The target was a DUF6978 family protein from Lactobacillus.

Target sequence: MYNLDNLTDSEVKLLISESKHALKDLAFNITLGKFKLDKKLISNNNNIEYRFCAYRGSWAPKYSIHIRFEENNLHLVRLCINGLKHHNHDKTIVSGNHIHIYTTSSGSYEEYAYELSNFPFDKNKDLGAALDDFMCYTHIK

Starting minibinder: DEEYMTGVELEARLDEFESEFDDFVSDDEMSNRILAYFSRLLSSDMSDEEKASYFREMRELFEEEKRRRRQ

Here is the predicted structure of the unmutated complex.
């Protein structure tokens, strides 16, 4: 149905919005220090499989949360907090607090990063709150 | 060039590096050197080429330390 190597922007929006579930309950025990999440998700509508990952190291206030396609390892959505500044192909620069969204602009995969101001994410939230927001945004249950 | 990385790819590889480093580091001097690279990557407005170069240097330092400990 979908060509995961060459999604249109409309298809990306549909895939972000469709319901996805893990094989077992996603209750998280978020401890201090290092935290790593790596779970498989399945779309409720089309059986597309994803890896749902989050990472926070013990030595910086940086964390990230993403889903990527199991089939080809391409990111669908990635939230970065206190991470690297990102230089988009069109020369725009976003801060270390940004969100990447899958896009193809010339018929091949390309990620594009946006500042968080137009997205339901807040750079001042901790990882646990951000995981909740990310699951709402990507419809993970 | 296979060593060039996109923004998301570099960010993902940095996550992998952080995870490996957290599980391996035990030498305070080496830890400080690696953390200095990490701090520079996060605090500086580097071009993509500069970031990739700094990441490569940091990774090489870590791989060298891994080899040293196995001897």
């Amino acid at each position: 149905m979908y060509n995961l190597d060459n999604l249109t922007d409309s298809e990306v929006k549909l895939l972000i919005s469709e319901s996805k579930h893990a094989l077992k309950d996603l209750a998280f025990n978020i401890t201090l220090g290092k935290f790593k999440l790596d779970k498989k998700l399945i779309s409720n509508n089309n059986n597309i499989e994803y890896r749902f990952c989050a990472y926070r190291g013990s030595w910086a206030p940086k964390y990230s949360i993403h889903i990527r396609f199991e089939e080809n390892n391409l990111h669908l959505v990635r939230l970065c907090i206190n991470g690297l500044k990102h230089h988009n192909h069109d020369k725009t620069i976003v801060s270390g607090n940004h969100i990447h969204i899958y896009t193809t602009s010339s018929g091949s995969y390309e990620e594009y990063a946006y500042e968080l101001s137009n997205f339901p994410f807040d750079k001042n939230k901790d990882l646990g709150a951000a995981l909740d927001d990310f699951m709402c945004y990507t419809h993970i249950k | 060039d296979e060593e060039y990385m996109t923004g998301v790819e570099l960010e993902a590889r940095l996550d992998e590096f952080e995870s490996e480093f957290d599980d391996f580091v035990s030498d305070d001097e080496m830890s400080n050197r690696i953390l200095a690279y990490f701090s520079r990557l996060l605090s500086s407005d580097m071009s993509d080429e500069e970031k990739a170069s700094y990441f490569r240097e940091m990774r090489e330092l870590f791989e060298e330390e891994k080899r040293r400990r196995r001897q």

All structures and binding outcomes here were computed, so experiments might tell a different story.

Round 1 made the binder substitutions E9R+E18Y. E9 only grazed target E111, while E18, on helix 1, lay against target Y55 and W59 and formed a salt bridge with K62. Scoring the pair suggested much poorer binding than the starting design. No reliable complex emerged. A bulky ring at position 18 may have crowded the site, though E9R could share the blame.

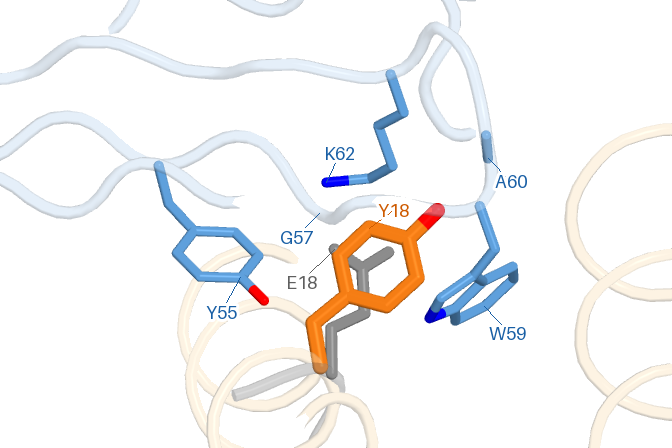
E18Y near target Y55, W59 and K62, with the old side chain gray, the new one orange and target residues blue. In every panel, a dashed line is a polar contact in that particular model; the discussion ignores those that don't recur across predictions.

Round 2 tried F38E+L41Y+D45R. On helix 2, F38 brushed target W59, A60 and K62, and L41 brushed target L84. Loop residue D45 touched target K85 and hydrogen-bonded to H87. This was likely a far poorer binder than the start. Its placement was uncertain, but trading an aromatic ring for a charge, or putting arginine beside a target lysine, could have been costly.

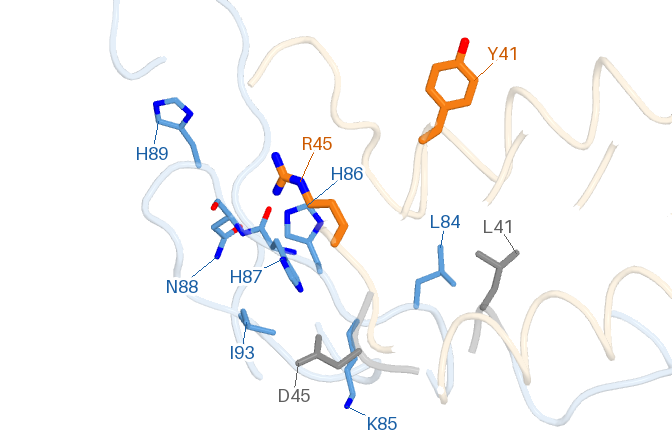
D45R and L41Y overlaid on the earlier pose, near target L84, K85 and H87.

Round 3 tested S19D+K51Q. S19, on helix 1, touched target Y55 and made backbone hydrogen bonds to it and K34. K51, on helix 3, hydrogen-bonded to the backbone of target K85. In short, the prediction was better binding. D19 formed salt bridges with target K34 and K36, Q51 kept the old hydrogen bond, and binder L41 settled against target L84. Giving two lysines an acidic partner was the likeliest benefit, although neither substitution was tested alone. This variant became the working design.

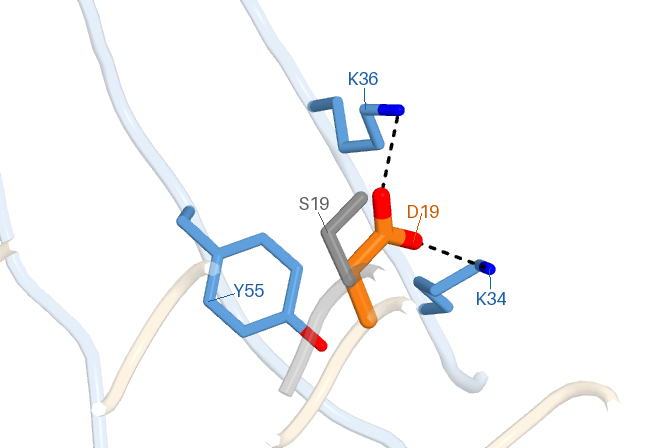
S19D beside target K34, K36 and Y55.

Round 4 introduced D19E+L35Q+D45E+S47Q. D19 bridged the two target lysines, L35 on helix 2 rested on target W59, and loop residues D45 and S47 skimmed target K85 and H87, respectively. The variant was expected to bind far less tightly than the working design. E19 paired only with target K36, Q35 still met W59, and neither loop residue held a steady contact. The longer glutamate may have fitted poorly between the lysines, but the cause was not isolated.

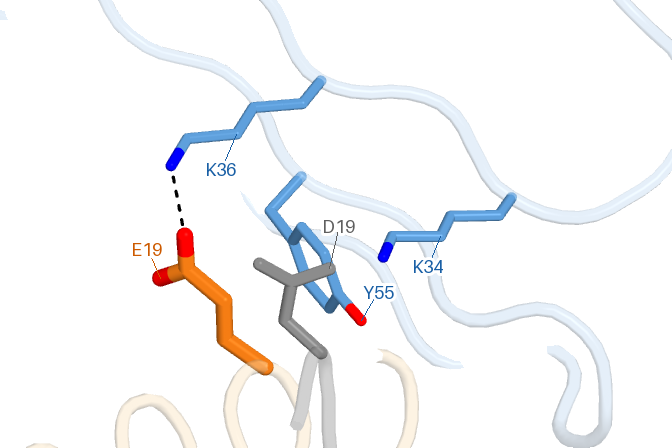
D19E with target K34, K36 and Y55.

Round 5 combined D15E+L35Y+L41R+L42P. D15, on helix 1, formed salt bridges with target K62 and R78, hydrogen-bonded to S64 and touched Y55. The three leucines of helix 2 covered target W59, L84, K62 and G83. Once these substitutions were made, the predicted interaction was severely undermined. No dependable pose remained. Proline was a natural suspect because it disrupts helices, though lengthening residue 15 could also have disturbed its polar network.

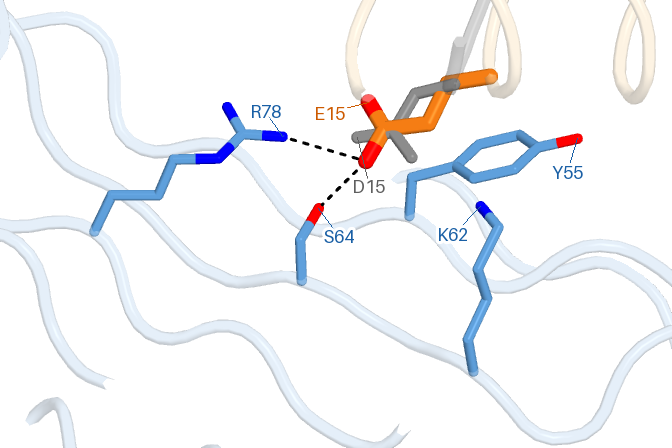
D15E among target Y55, K62, S64 and R78.

Round 6 altered helix 1 with L10M+E11Y+A12V+L14T. Both leucines touched target L84, and L14 also met K62. E11 paired with target R78 and hydrogen-bonded to H98 and H100, while A12 grazed R78. Scoring this set suggested much poorer binding. The binder could not be placed with confidence. Tyrosine was perhaps too large for the histidine site, and threonine would offer less hydrophobic surface than leucine.

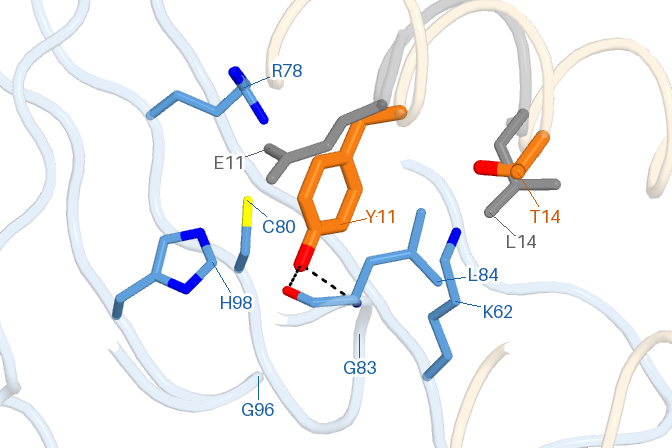
E11Y and L14T near target K62, R78, L84 and H98.

Round 7 tried V8L+V25M. V8, early in helix 1, sat against target H75, R78, H100 and E111, and loop residue V25 touched target W59. The result was likely on par with the working design. Both larger side chains kept their partners, L8 added a hydrogen bond from its backbone to target E111, and binder E11 reached target L84. These additions apparently counted for little, and the pair was not adopted in this round.

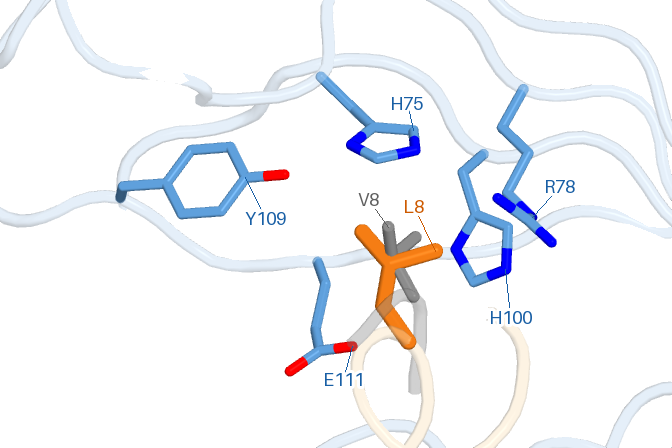
V8L against target H75, R78, H100 and E111.

Round 8 made E11D+E18Q+D22E+L35I. E11 engaged target R78, H98 and H100, and E18 met target Y55 and K62. D22, late in helix 1, touched target K34 and hydrogen-bonded to S58 and W59, the ring on which binder L35 rested. The short version was likely no change in binding, so the working design stood. D11 kept both histidine bonds, E22 still bonded to target S58, and I35 stayed on W59. Positions 11 and 18 lost their salt bridges, suggesting that those were dispensable or offset elsewhere.

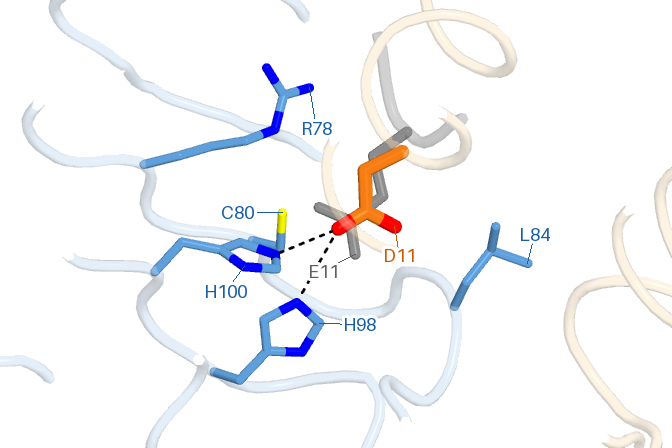
E11D near target R78, C80, H98 and H100.

Round 9 tested V8L+V25M+L35K. V8 occupied the patch around target H75, R78, H100 and E111, while V25 and L35 both touched target W59. This variant was expected to bind more tightly, and it became the working design. L8 again bonded to target E111, M25 and K35 lay on W59, and binder E11 gained a hydrogen bond to target H86. Only L35K distinguished it from round 7, so the lysine made the difference in this background. It may have laid its carbon chain along the tryptophan while offering the ring a favorable positive charge.

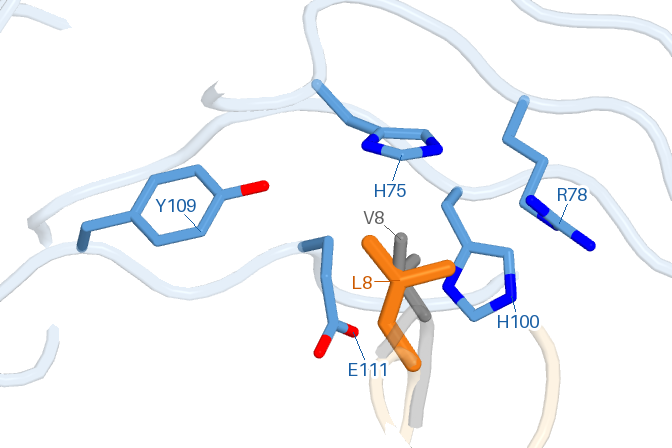
V8L surrounded by target H75, R78, H100, Y109 and E111.

Round 10 introduced L10E+F21Y+L41M. L10 and L41 both contacted target L84, and F21, on helix 1, leaned on target W59. This was likely a much poorer binder than the working design. Y21 and M41 retained their partners, but E10 had no stable contact, and binder D22 lost its packing against target K34 and S58. A charge plausibly suited the hydrophobic L84 poorly, although the other substitutions may have contributed.

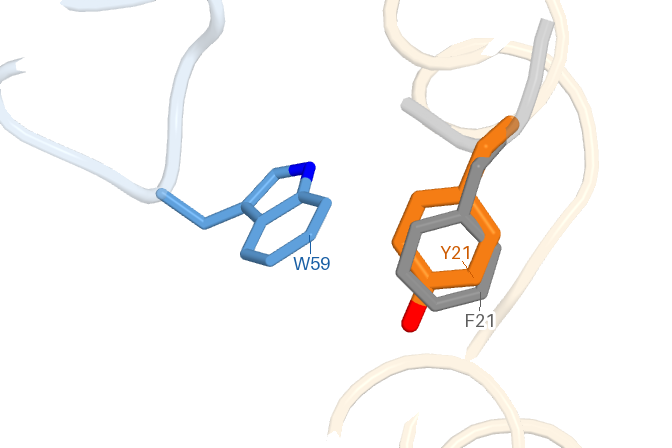
F21Y beside target W59.

Round 11 tried E11P+F21K. E11 touched target L84 and hydrogen-bonded to H86, H98 and H100, while F21 lay on target W59. Put briefly, binding was likely far worse. No trustworthy complex was found. Proline would remove the carboxylate serving the histidines and could distort helix 1, and losing the aromatic ring at 21 may have added to the cost.

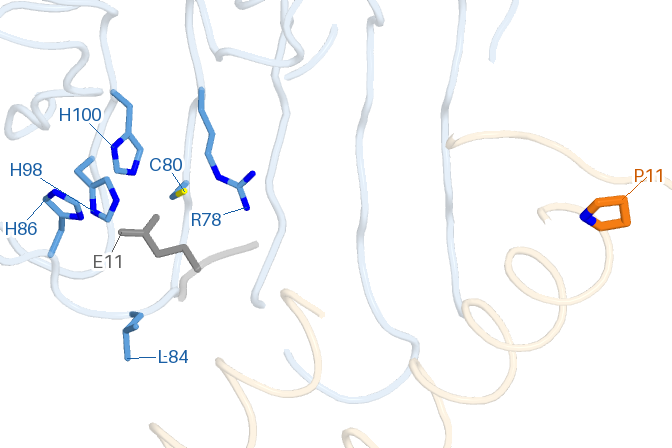
E11P overlaid on the earlier pose, with target H86, H98 and H100.

Round 12 made D15L+L41N+S47F. D15 engaged target Y55, K62, S64 and R78, L41 touched target L84, and S47 skimmed target H87. With these in place, the modelled interaction was greatly weakened. The pose was unresolved, but leucine could supply none of the aspartate's salt bridges or side-chain hydrogen bonds, making it one plausible cause.

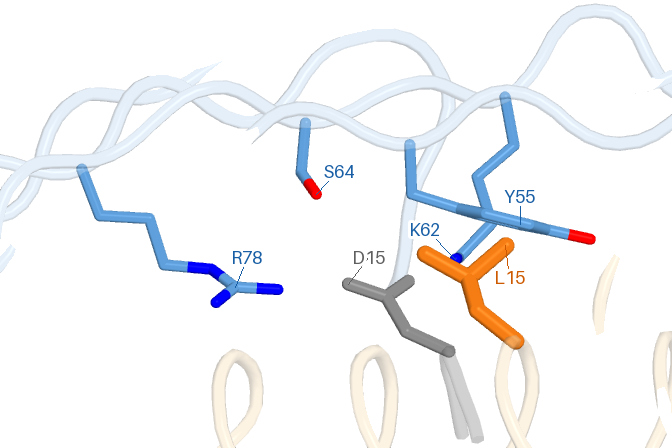
D15L overlaid on the earlier pose, among target Y55, K62, S64 and R78.

Round 13 tested D15E+F21Y. D15 linked target K62, S64 and R78, and F21 rested on target W59. Scoring the pair suggested poorer binding. E15 kept target S64 and R78 but lost K62, Y21 only brushed W59, and binder E11 lost its bonds to target H86 and H98. Because the charge was unchanged, the extra length at 15 may have shifted the helix, though the new hydroxyl at 21 could also have mattered.

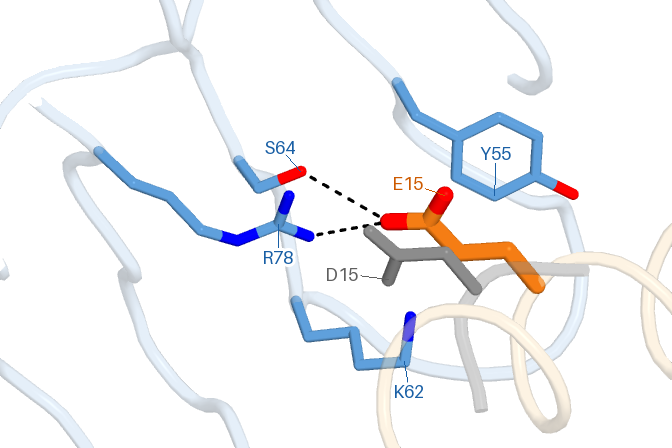
D15E with target Y55, K62, S64 and R78.

Round 14 combined T6R+A12V+E18D+S43A. Loop residue T6 had no steady partner, A12 grazed target R78, and S43 on helix 2 grazed target K85. E18 touched target Y55 and paired with K62. The variant was likely a better binder and became the working design. D18 gave up the salt bridge but hydrogen-bonded to target Y55 through both side chain and backbone. The A43 backbone bonded to target K85, while R6 and V12 made little or no contact. The shorter acid may have fitted Y55 better, but no single substitution could be credited.

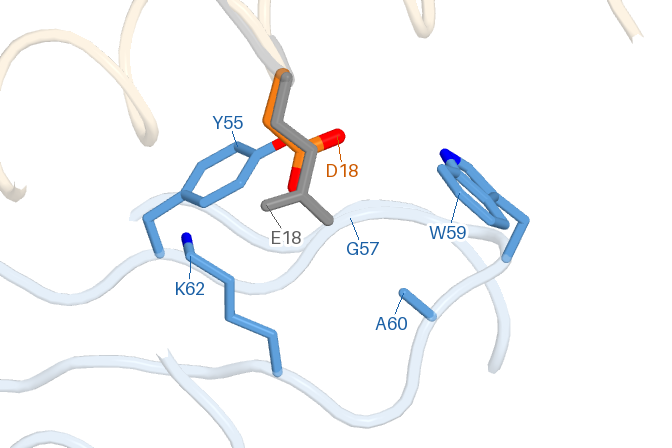
E18D near target Y55, W59 and K62.

Round 15 introduced G7Y+E11L+D22L. Loop residue G7 lightly touched target H86 and E111, E11 bonded to target H86, H98 and H100, and D22 met target K34 and bonded to S58. In brief, the prediction was far worse binding. No convincing pose emerged, perhaps because two hydrogen-bonding acids had become hydrocarbon side chains facing polar sites.

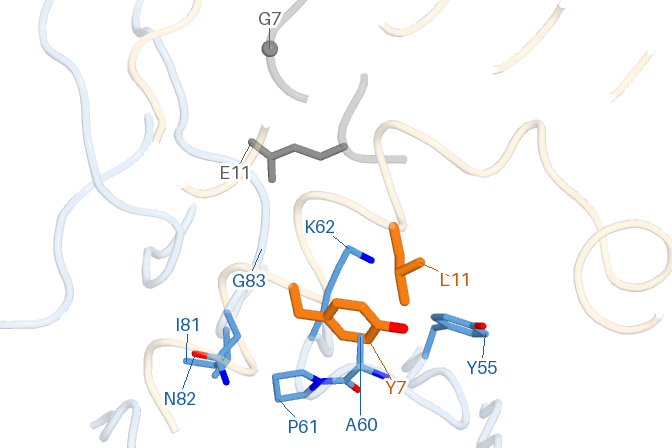
E11L and G7Y overlaid on the earlier pose, with target Y55, K62, N82 and G83.

Round 16 tried D22M+S47L. D22 hydrogen-bonded to both the side chain and backbone of target S58, whereas S47 scarcely reached target H87. The variant was expected to bind much less tightly than the working design. Its position on the target was uncertain. Losing the S58 bonds seemed the likelier explanation, though position 47 was never changed alone.

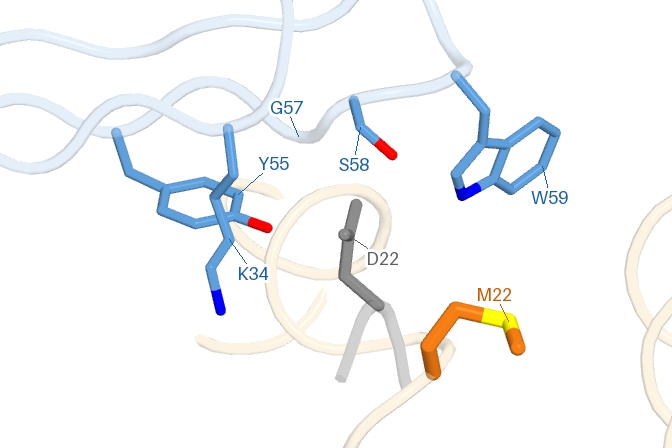
D22M overlaid on the earlier pose, near target K34, S58 and W59.

Round 17 made L8R+E11R+Q51L. L8 lay against target H75, R78, H100 and E111, E11 bonded to the target's histidine cluster, and Q51 touched target L84 and bonded to the K85 backbone. Once these were made, the predicted interaction was badly undermined. No reliable complex remained to inspect, but two long, positive side chains near target R78 could have caused both repulsion and crowding.

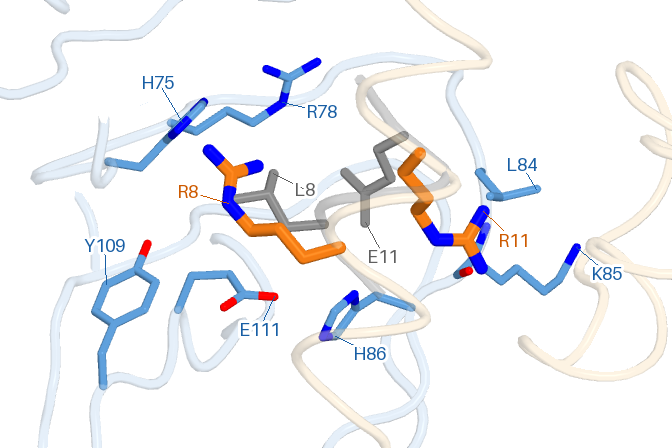
L8R and E11R overlaid on the earlier pose, near target H75, R78, H86 and E111.

The best design overall came from round 14 and carried T6R+V8L+A12V+E18D+S19D+V25M+L35K+S43A+K51Q. It was predicted to bind far better than the start, with a confidently modelled interface.

Final sequence: DEEYMRGLELEVRLDEFDDEFDDFMSDDEMSNRIKAYFSRLLASDMSDEEQASYFREMRELFEEEKRRRRQ

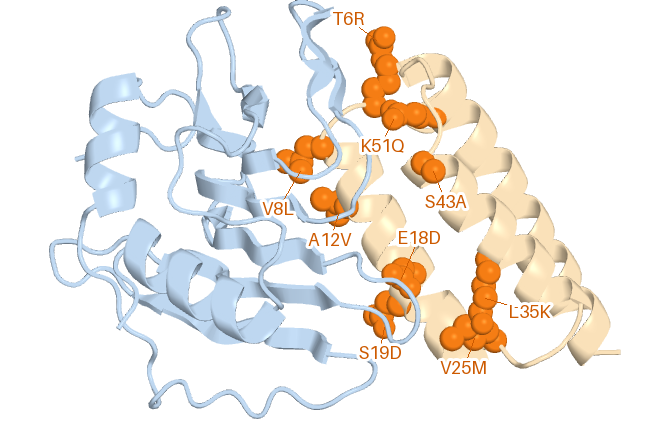
The final complex, with the target pale blue, the binder pale orange and side chains that differ from the start as orange spheres.

The predictions favored an acidic face on binder helix 1, with side-chain length mattering as well as charge. The best design placed aspartate at 15 for target K62, S64 and R78, at 18 for target Y55, and at 19 for target K34 and K36. Acids also suited position 11, facing the target's histidines, and position 22, facing target S58. Either length appeared tolerable at those two, as did neutral glutamine at 18.

Around these polar contacts, the predictions favored a hydrophobic residue at binder position 8 and leucines at 10, 41 and 42 against target L84. Near target W59 they favored binder M25, K35 and F38, with phenylalanine retained at 21. They argued against prolines in the helices, charges facing target L84, and hydrophobic or positive replacements for the interface acids. Since every round changed several residues, most of these preferences remained inferences from combinations.